The nanobody covers a patch of helix and adjoining loop, with several positively charged side chains, on a DNA-binding helix-turn-helix protein from Bifidobacteriaceae. The sequence used may be one domain of that protein. All structures and changes in binding described here come from computation, and none has been measured.

Target sequence: MSQIGHADIDENKIERNMFHMELIVPTSSQLGLALKNVLAKANITQDMLATKAGIPRNTLNRKINGGVFRFDELTRISKVCKTPLSKILEQAEKQAALAGKEKSQPC

Starting nanobody: EVQLVESGGGLVQAGGSLRLSCAASGSIFSTSDVGWYRQAPGKQRVVVASISPDGDTDYSNSVKGRFTISRDNAKNTVYLQMNSLKPEDTAVYYCWLEDGDGDDYWGQGTQVTVSS

Predicted structure:
């Protein structure tokens, strides 16, 4: 009965490698930071984005700073920035991965 | 569930004024962003004005200085005072509300027609 933990650890390593699963889920703030970067690369201000995407400027500012975006809003932002939605989400995942690395993971 | 009912639209000569009202049902009005969009024939629906729960206002550049948005949380009502109306202001005006979860709600629209 004393060695169950070691077997579980080895099985967890195998399962993680077999699924290749490192689930990185960005927060709303990390998506907002990704959007700021996308806007900078596209040379688009938040005011221009608000106008072209049909979102009030004060509402967009709250959402970029950690609020909730609907999917239809993200597709409109993608079109305005001429940036695929997959690339926007990839940037958000990179922000989340960077935050995870700062949390010291000696394993 | 929120219902939004607009009133106050109509036909007016250029240079005239109209006041739109939108009454909201339910309990989330006072904590929501509210405002007005408009859609001219053949064009996309665009923001006209918005006002936050704290009273922070935002206007499109085409209406700034001519339109004034206000809210009355006790009556669950948002208003749009439209002065110095121009033919290009002709559109269907929609009341809009967005709650803290990002869900939006729309009125059925009221026609505003500005004749030259």
């Amino acid at each position: 009965m004393s060695q169950i933990g070691h077997a579980d650890i080895d099985e967890n390593k195998i399962e993680r490698n077999m699924f290749h699963m490192e689930l990185i889920v960005p927060t709303s703030s990390q998506l907002g930071l990704a959007l700021k970067n996308v806007l900078a690369k596209a040379n688009i201000t938040q005011d221009m984005l608000a106008t072209k995407a049909g979102i009030p400027r004060n509402t967009l500012n709250r959402k970029i700073n950690g609020g909730v975006f609907r999917f239809d809003e993200l597709t409109r932002i993608s079109k305005v920035c001429k940036t695929p939605l997959s690339k926007i989400l990839e940037q958000a995942e990179k922000q989340a991965a960077l935050a995870g690395k700062e949390k010291s993971q000696p394993c | 569930e929120v219902q939004l009912v607009e009133s106050g639209g109509g036909l007016v000569q250029a240079g005239g004024s109209l006041r739109l009202s939108c009454a909201a049902s339910g309990s989330i009005f006072s904590t929501s962003d509210v405002g007005w969009y408009r859609q001219a024939p053949g064009k996309q629906r665009v923001v006209v004005a918005s006002i936050s729960p704290d009273g922070d206002t935002d206007y499109s550049n085409s209406v700034k200085g001519r339109f004034t948005i206000s809210r009355d949380n006790a009556k669950n009502t948002v208003y749009l005072q439209m002065n110095s109306l121009k033919p290009e202001d002709t559109a269907v005006y929609y009341c809009w509300l967005e709650d803290g979860d990002g869900d939006d709600y729309w009125g059925q629209g009221t026609q505003v027609t500005v004749s030259s």

Residues are numbered sequentially along each chain, without an antibody numbering scheme. Each variant is made from the best design so far, called the baseline, and compared with it.

The Ser50Glu + Asp101Glu + Asp104Tyr variant's predicted affinity for the target falls sharply. In the baseline, CDR2 Ser50 sits against target Pro56 and hydrogen-bonds to target Asn58. In CDR3, Asp101 only grazes target Val68, while Asp104 forms a salt bridge with target Arg70. The mutations put a longer, charged side chain at 50 and remove the charge at 104. No reliable binding pose emerges, and the loss cannot be assigned to any one mutation.

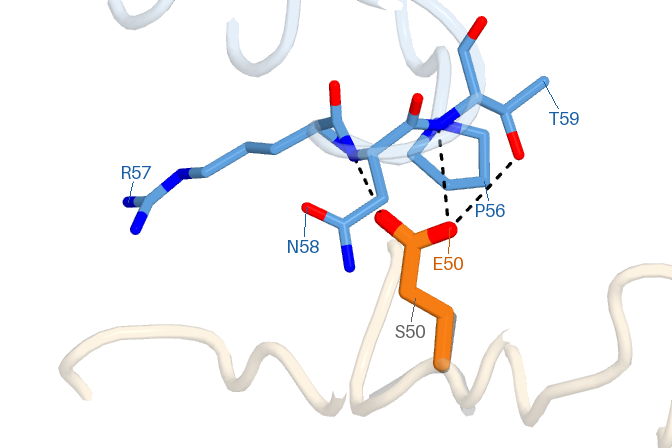
Ser50Glu beside target Pro56, Arg57, Asn58 and Thr59, with the old side chain gray, the new one orange and target residues blue. Throughout, dashed lines are the polar contacts of just the one model drawn; the text follows the consensus of the predictions, so the two can differ.

With Ser50Asp, the binder is predicted to grip the target far worse. The model cannot place this variant with confidence. Serine's small hydroxyl can hydrogen-bond to target Asn58 while lying against Pro56, whereas a carboxylate is probably costly to bury beside the proline ring.

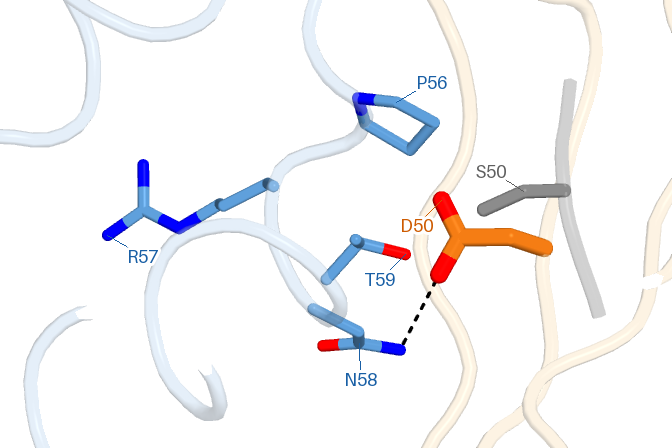
Ser50Asp with target Pro56, Arg57, Asn58 and Thr59.

Predicted affinity after Asp33Thr + Trp96Met + Asp104Glu is greatly reduced. CDR1 Asp33 normally hydrogen-bonds to target Thr59 and forms a salt bridge with target Arg62, and CDR3 Trp96 rests on target Pro56. Threonine lacks the charge and methionine the broad ring, while glutamate keeps the charge that pairs with target Arg70. With three changes and no dependable pose, the cause stays open.

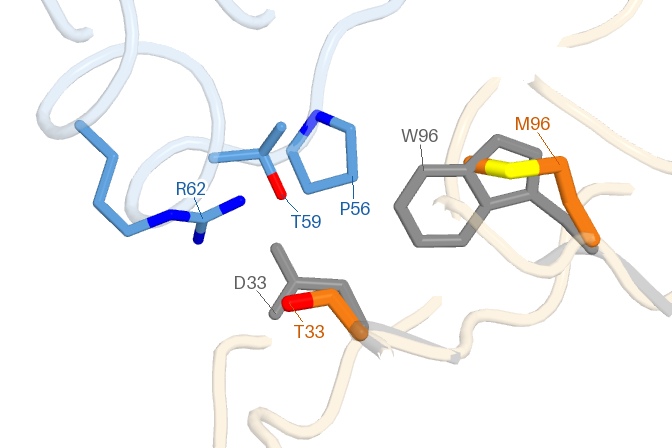
Asp33Thr and Trp96Met with target Pro56, Thr59 and Arg62.

The Asp58Arg + Glu98Asp + Asp104Glu variant's computed affinity appears far lower than the baseline's. CDR2 Asp58 lies against target Arg57, pairing with its charge and hydrogen-bonding to its backbone. CDR3 Glu98 forms salt bridges with target Lys63 and Arg70. The mutations at 98 and 104 conserve charge, so reversing the charge opposite Arg57 is the likeliest culprit. It is not isolated here, however, and the variant's pose is uncertain.

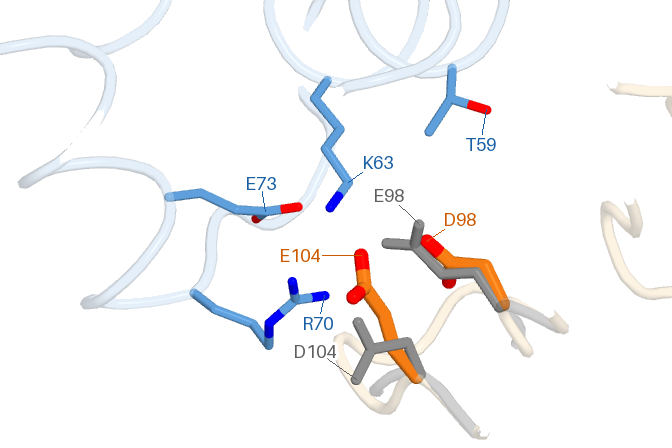
Glu98Asp and Asp104Glu with target Thr59, Lys63, Arg70 and Glu73.

Once Asp33Leu is made, the binder is expected to hold the target much more loosely. Leucine can supply neither the hydrogen bond to target Thr59 nor the salt bridge to Arg62. The model finds no convincing complex, which suggests that a hydrophobic side chain is a poor substitute at this polar spot.

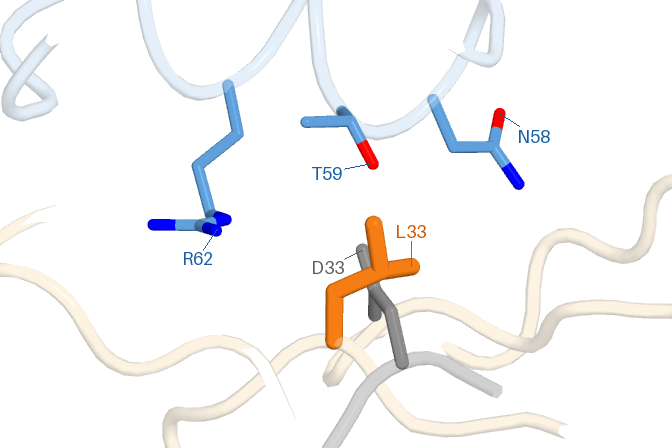
Asp33Leu with target Asn58, Thr59 and Arg62.

For Ile28Thr + Ser52Asp + Asp104Glu, the predicted effect on binding is favorable, and this variant becomes the baseline. CDR1 position 28 has no consistent contact with the target before or after. In CDR2, Asp52 only brushes target Asn58, as the serine did. Glu104 keeps the packing and salt bridge with target Arg70, although it also comes near the like charge of target Asp72. Extra negative charge near a basic patch may help, but the contacts do not explain the gain or single out a mutation. They do show that glutamate can serve at 104.

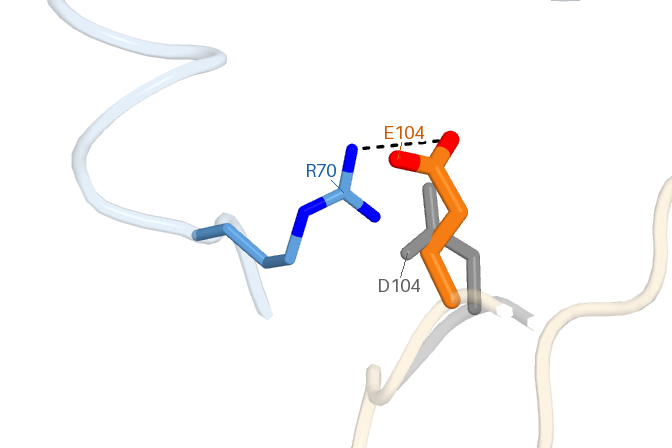
Asp104Glu with target Arg70.

The Asp58Val variant's modelled affinity drops steeply against the new baseline. Valine has no charge to pair with target Arg57 and no side-chain oxygen to accept a hydrogen bond from its backbone. Losing both plausibly explains why no clear pose is found.

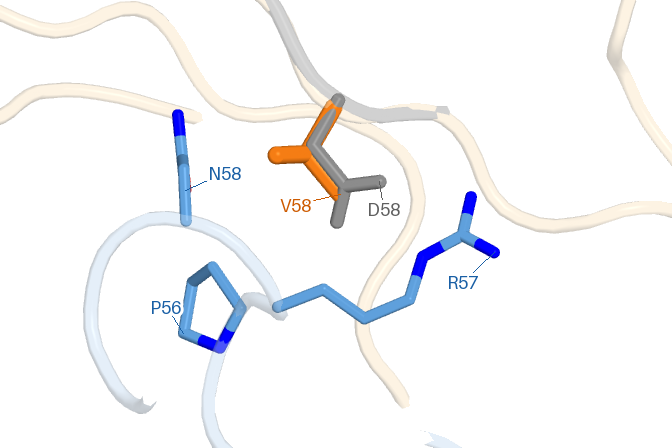
Asp58Val with target Pro56, Arg57 and Asn58.

With Ser50Asn + Glu98Leu + Asp101Asn, the predicted grip on the target is much weaker. Asparagine enlarges the binder side chain next to target Pro56, and leucine removes the charge that pairs with target Lys63 and Arg70. The third mutation neutralizes a residue at the fringe of the interface, near target Val68. The complex cannot be modelled reliably, and the three effects cannot be separated.

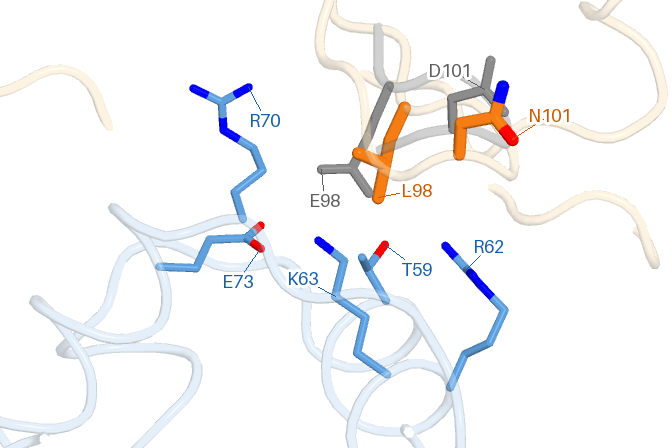
Glu98Leu and Asp101Asn with target Thr59, Arg62, Lys63, Arg70 and Glu73.

Computed affinity after Asp58Gln is far lower. Glutamine can still form hydrogen bonds, but it is neutral and longer than aspartate, and the variant has no trustworthy pose. Polarity alone seems insufficient opposite target Arg57.

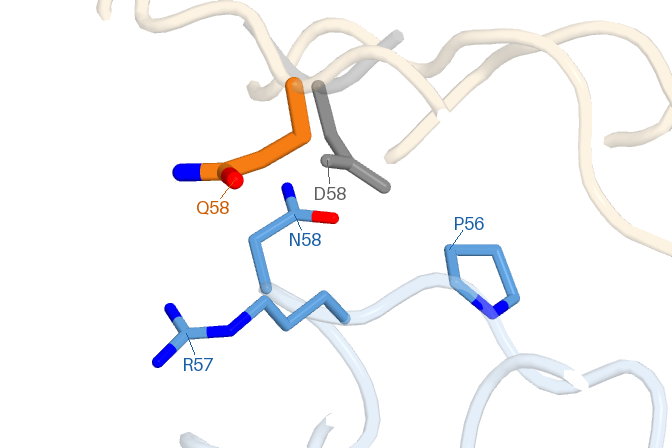
Asp58Gln with target Pro56, Arg57 and Asn58.

The Ser50Tyr variant's predicted affinity appears well below the baseline's. Tyrosine keeps a hydroxyl but carries it on a large ring, and the model settles on no firm pose. Taken with Ser50Asp, this suggests that the space beside target Pro56 and Asn58 has little room for anything larger than serine.

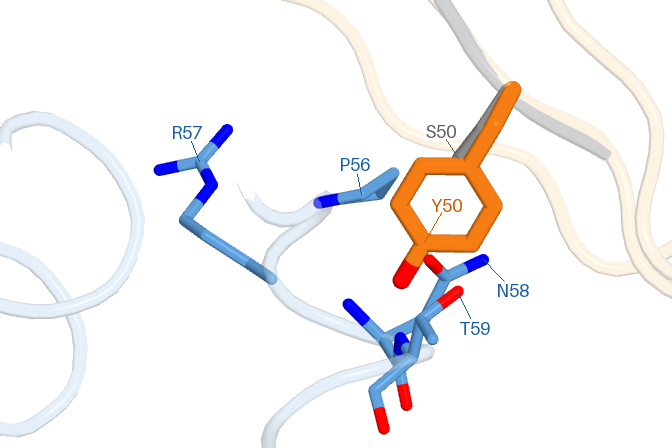
Ser50Tyr with target Pro56, Arg57, Asn58 and Thr59.

Once Asp33Tyr is made, the binder is predicted to grip far more loosely than the baseline. A tyrosine ring could in principle stack against target Arg62, but no credible complex is obtained. The bulky, neutral side chain apparently cannot replace a compact acid that engages both Thr59 and Arg62.

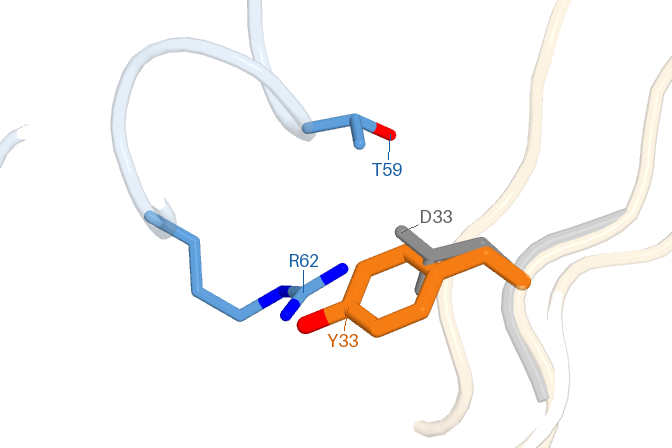
Asp33Tyr with target Thr59 and Arg62.

For Asp52Glu, the computed effect on binding is unfavorable. Where aspartate skims target Asn58, the longer glutamate also reaches Thr59 and Arg62, but touches all three only lightly and forms no salt bridge. Nearby, binder Asp56 loses its backbone hydrogen bond to Asn58. The added length may disturb CDR2 while offering little in return.

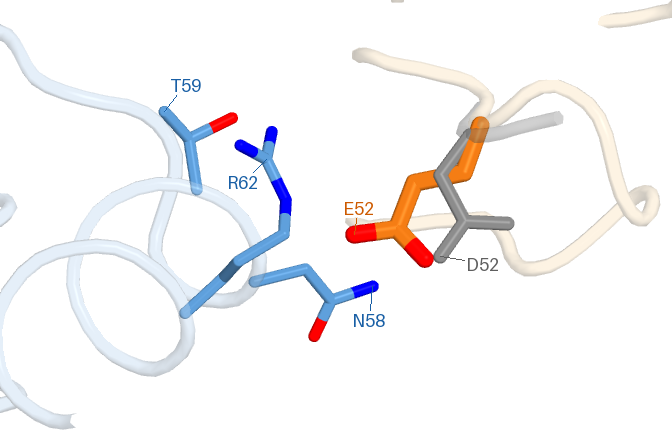
Asp52Glu with target Asn58, Thr59 and Arg62.

The Asp33Asn variant's predicted affinity decreases greatly. Asparagine nearly matches aspartate in size and can still hydrogen-bond, yet the binder's placement becomes uncertain. This is the clearest sign that position 33 depends on its negative charge, presumably for the salt bridge with target Arg62.

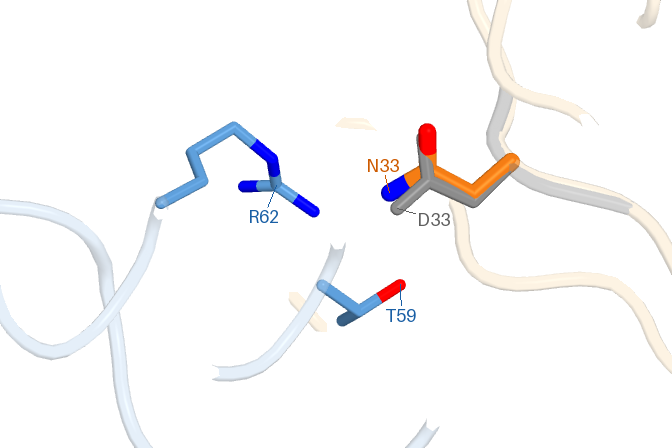
Asp33Asn with target Thr59 and Arg62.

With Glu98Tyr, the binder is predicted to grip the target better, and this variant becomes the baseline. Glutamate's salt bridges to target Lys63 and Arg70 disappear, as does its close approach to the like charge of target Glu73. Tyrosine instead lies against target Thr59 and Lys63 and hydrogen-bonds to the backbone of Val68.

The pose shifts as well. Binder Asp33 gains packing against target Arg62, Trp96 reaches target Thr59, and Asp52 hydrogen-bonds to target Asn58. Binder Ser50 and Asp56 lose their hydrogen bonds to Asn58, and framework Tyr37 loses its bond to the backbone of target Gly54. The new packing and the relief of repulsion may outweigh these losses, so a charge at 98 does not seem essential.

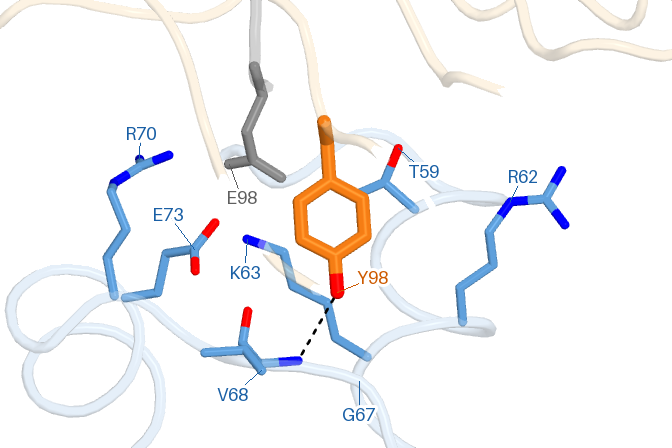
Glu98Tyr with target Thr59, Arg62, Lys63, Val68, Arg70 and Glu73.

Predicted affinity after Tyr98Asp is improved, and Asp98 is carried into the baseline. Aspartate gives up the tyrosine's contacts and restores the salt bridges to target Lys63 and Arg70, again close to Glu73. The pose moves once more. Binder Tyr37 and Ser50 recover their hydrogen bonds, and framework Val47 gains contact with target Ile55. Binder Asp33 loses its packing against target Arg62, Asp52 its hydrogen bond to target Asn58, and Glu104 a salt bridge it had with target Lys63.

Aspartate has the same charged partners as the original glutamate, so these contacts do not explain why it comes out ahead. The shorter side chain may simply fit better. The result also strengthens the suspicion that Asp58Arg caused the loss in the earlier triple variant containing Asp98 and Glu104.

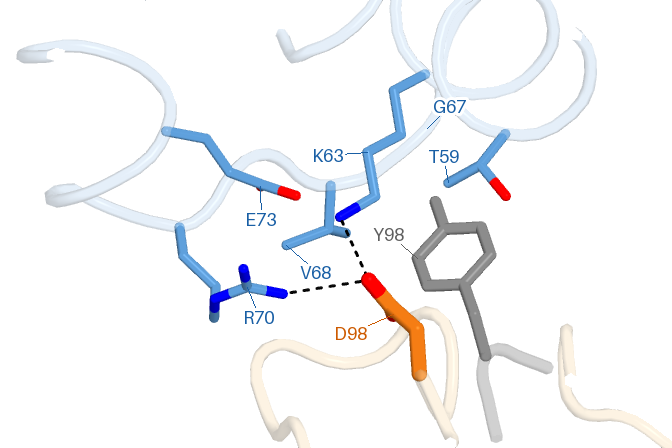
Tyr98Asp with target Thr59, Lys63, Val68, Arg70 and Glu73.

The Asp58Tyr variant's modelled affinity appears far lower than the baseline's. The ring packs against target Thr51, Gly54, Pro56 and Arg57, but the salt bridge and the hydrogen bond to Arg57 are gone. Binder Val47 also loses contact with target Gly54 and Ile55. Although binder Lys64 no longer sits near the like charge of Arg57, neither that relief nor the new packing seems to make up for the missing acid.

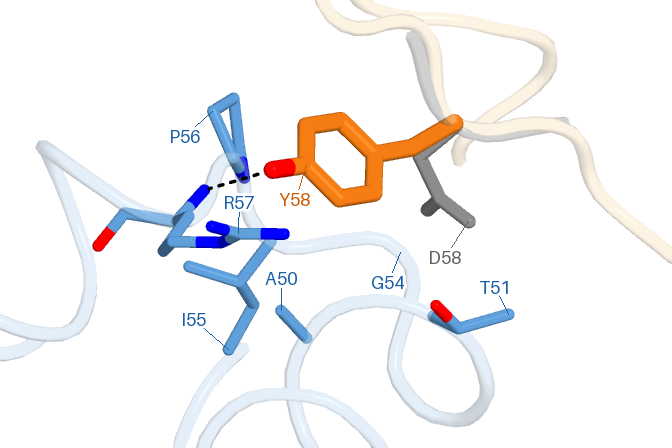
Asp58Tyr with target Thr51, Gly54, Ile55, Pro56 and Arg57.

The best design overall carries Ile28Thr + Ser52Asp + Glu98Asp + Asp104Glu. It is predicted to bind far better than the starting nanobody, and its interface is modelled with confidence.

Final nanobody: EVQLVESGGGLVQAGGSLRLSCAASGSTFSTSDVGWYRQAPGKQRVVVASIDPDGDTDYSNSVKGRFTISRDNAKNTVYLQMNSLKPEDTAVYYCWLDDGDGDEYWGQGTQVTVSS

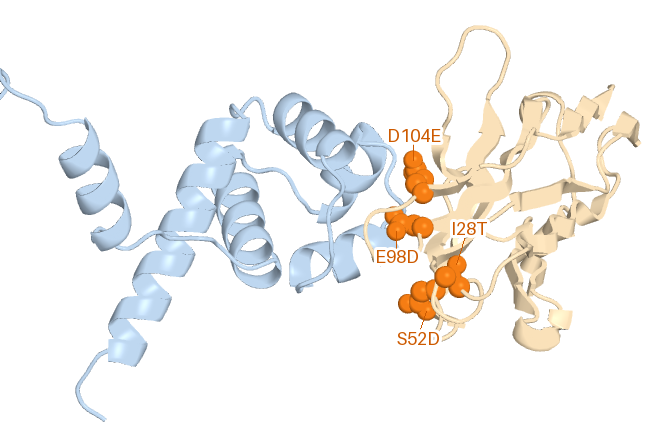
The whole final complex, with the target pale blue, the binder pale orange and side chains that differ from the start as orange spheres.

Against this target, the predictions favor short acidic side chains facing its basic residues. Binder Asp33 pairs with target Arg62 and binder Asp58 with target Arg57, and every replacement tried at either position does much worse, including neutral amides. Position 98 is more flexible: tyrosine beats glutamate, but aspartate, paired with target Lys63 and Arg70, does best. An acid at 104 also engages Arg70, although the separate benefit of glutamate there is unresolved. At 52, aspartate, which rests against Arg62 in the final model, is preferred to glutamate.

The target loop from Gly54 to Pro56 is covered by binder Tyr37, Val47, Ser50 and Trp96. Of these, only Ser50 is mutated alone, and the results favor keeping it small and uncharged. The predictions argue against enlarging position 50, lengthening position 52, or giving up the negative charge at 33 or 58, even in exchange for more packing.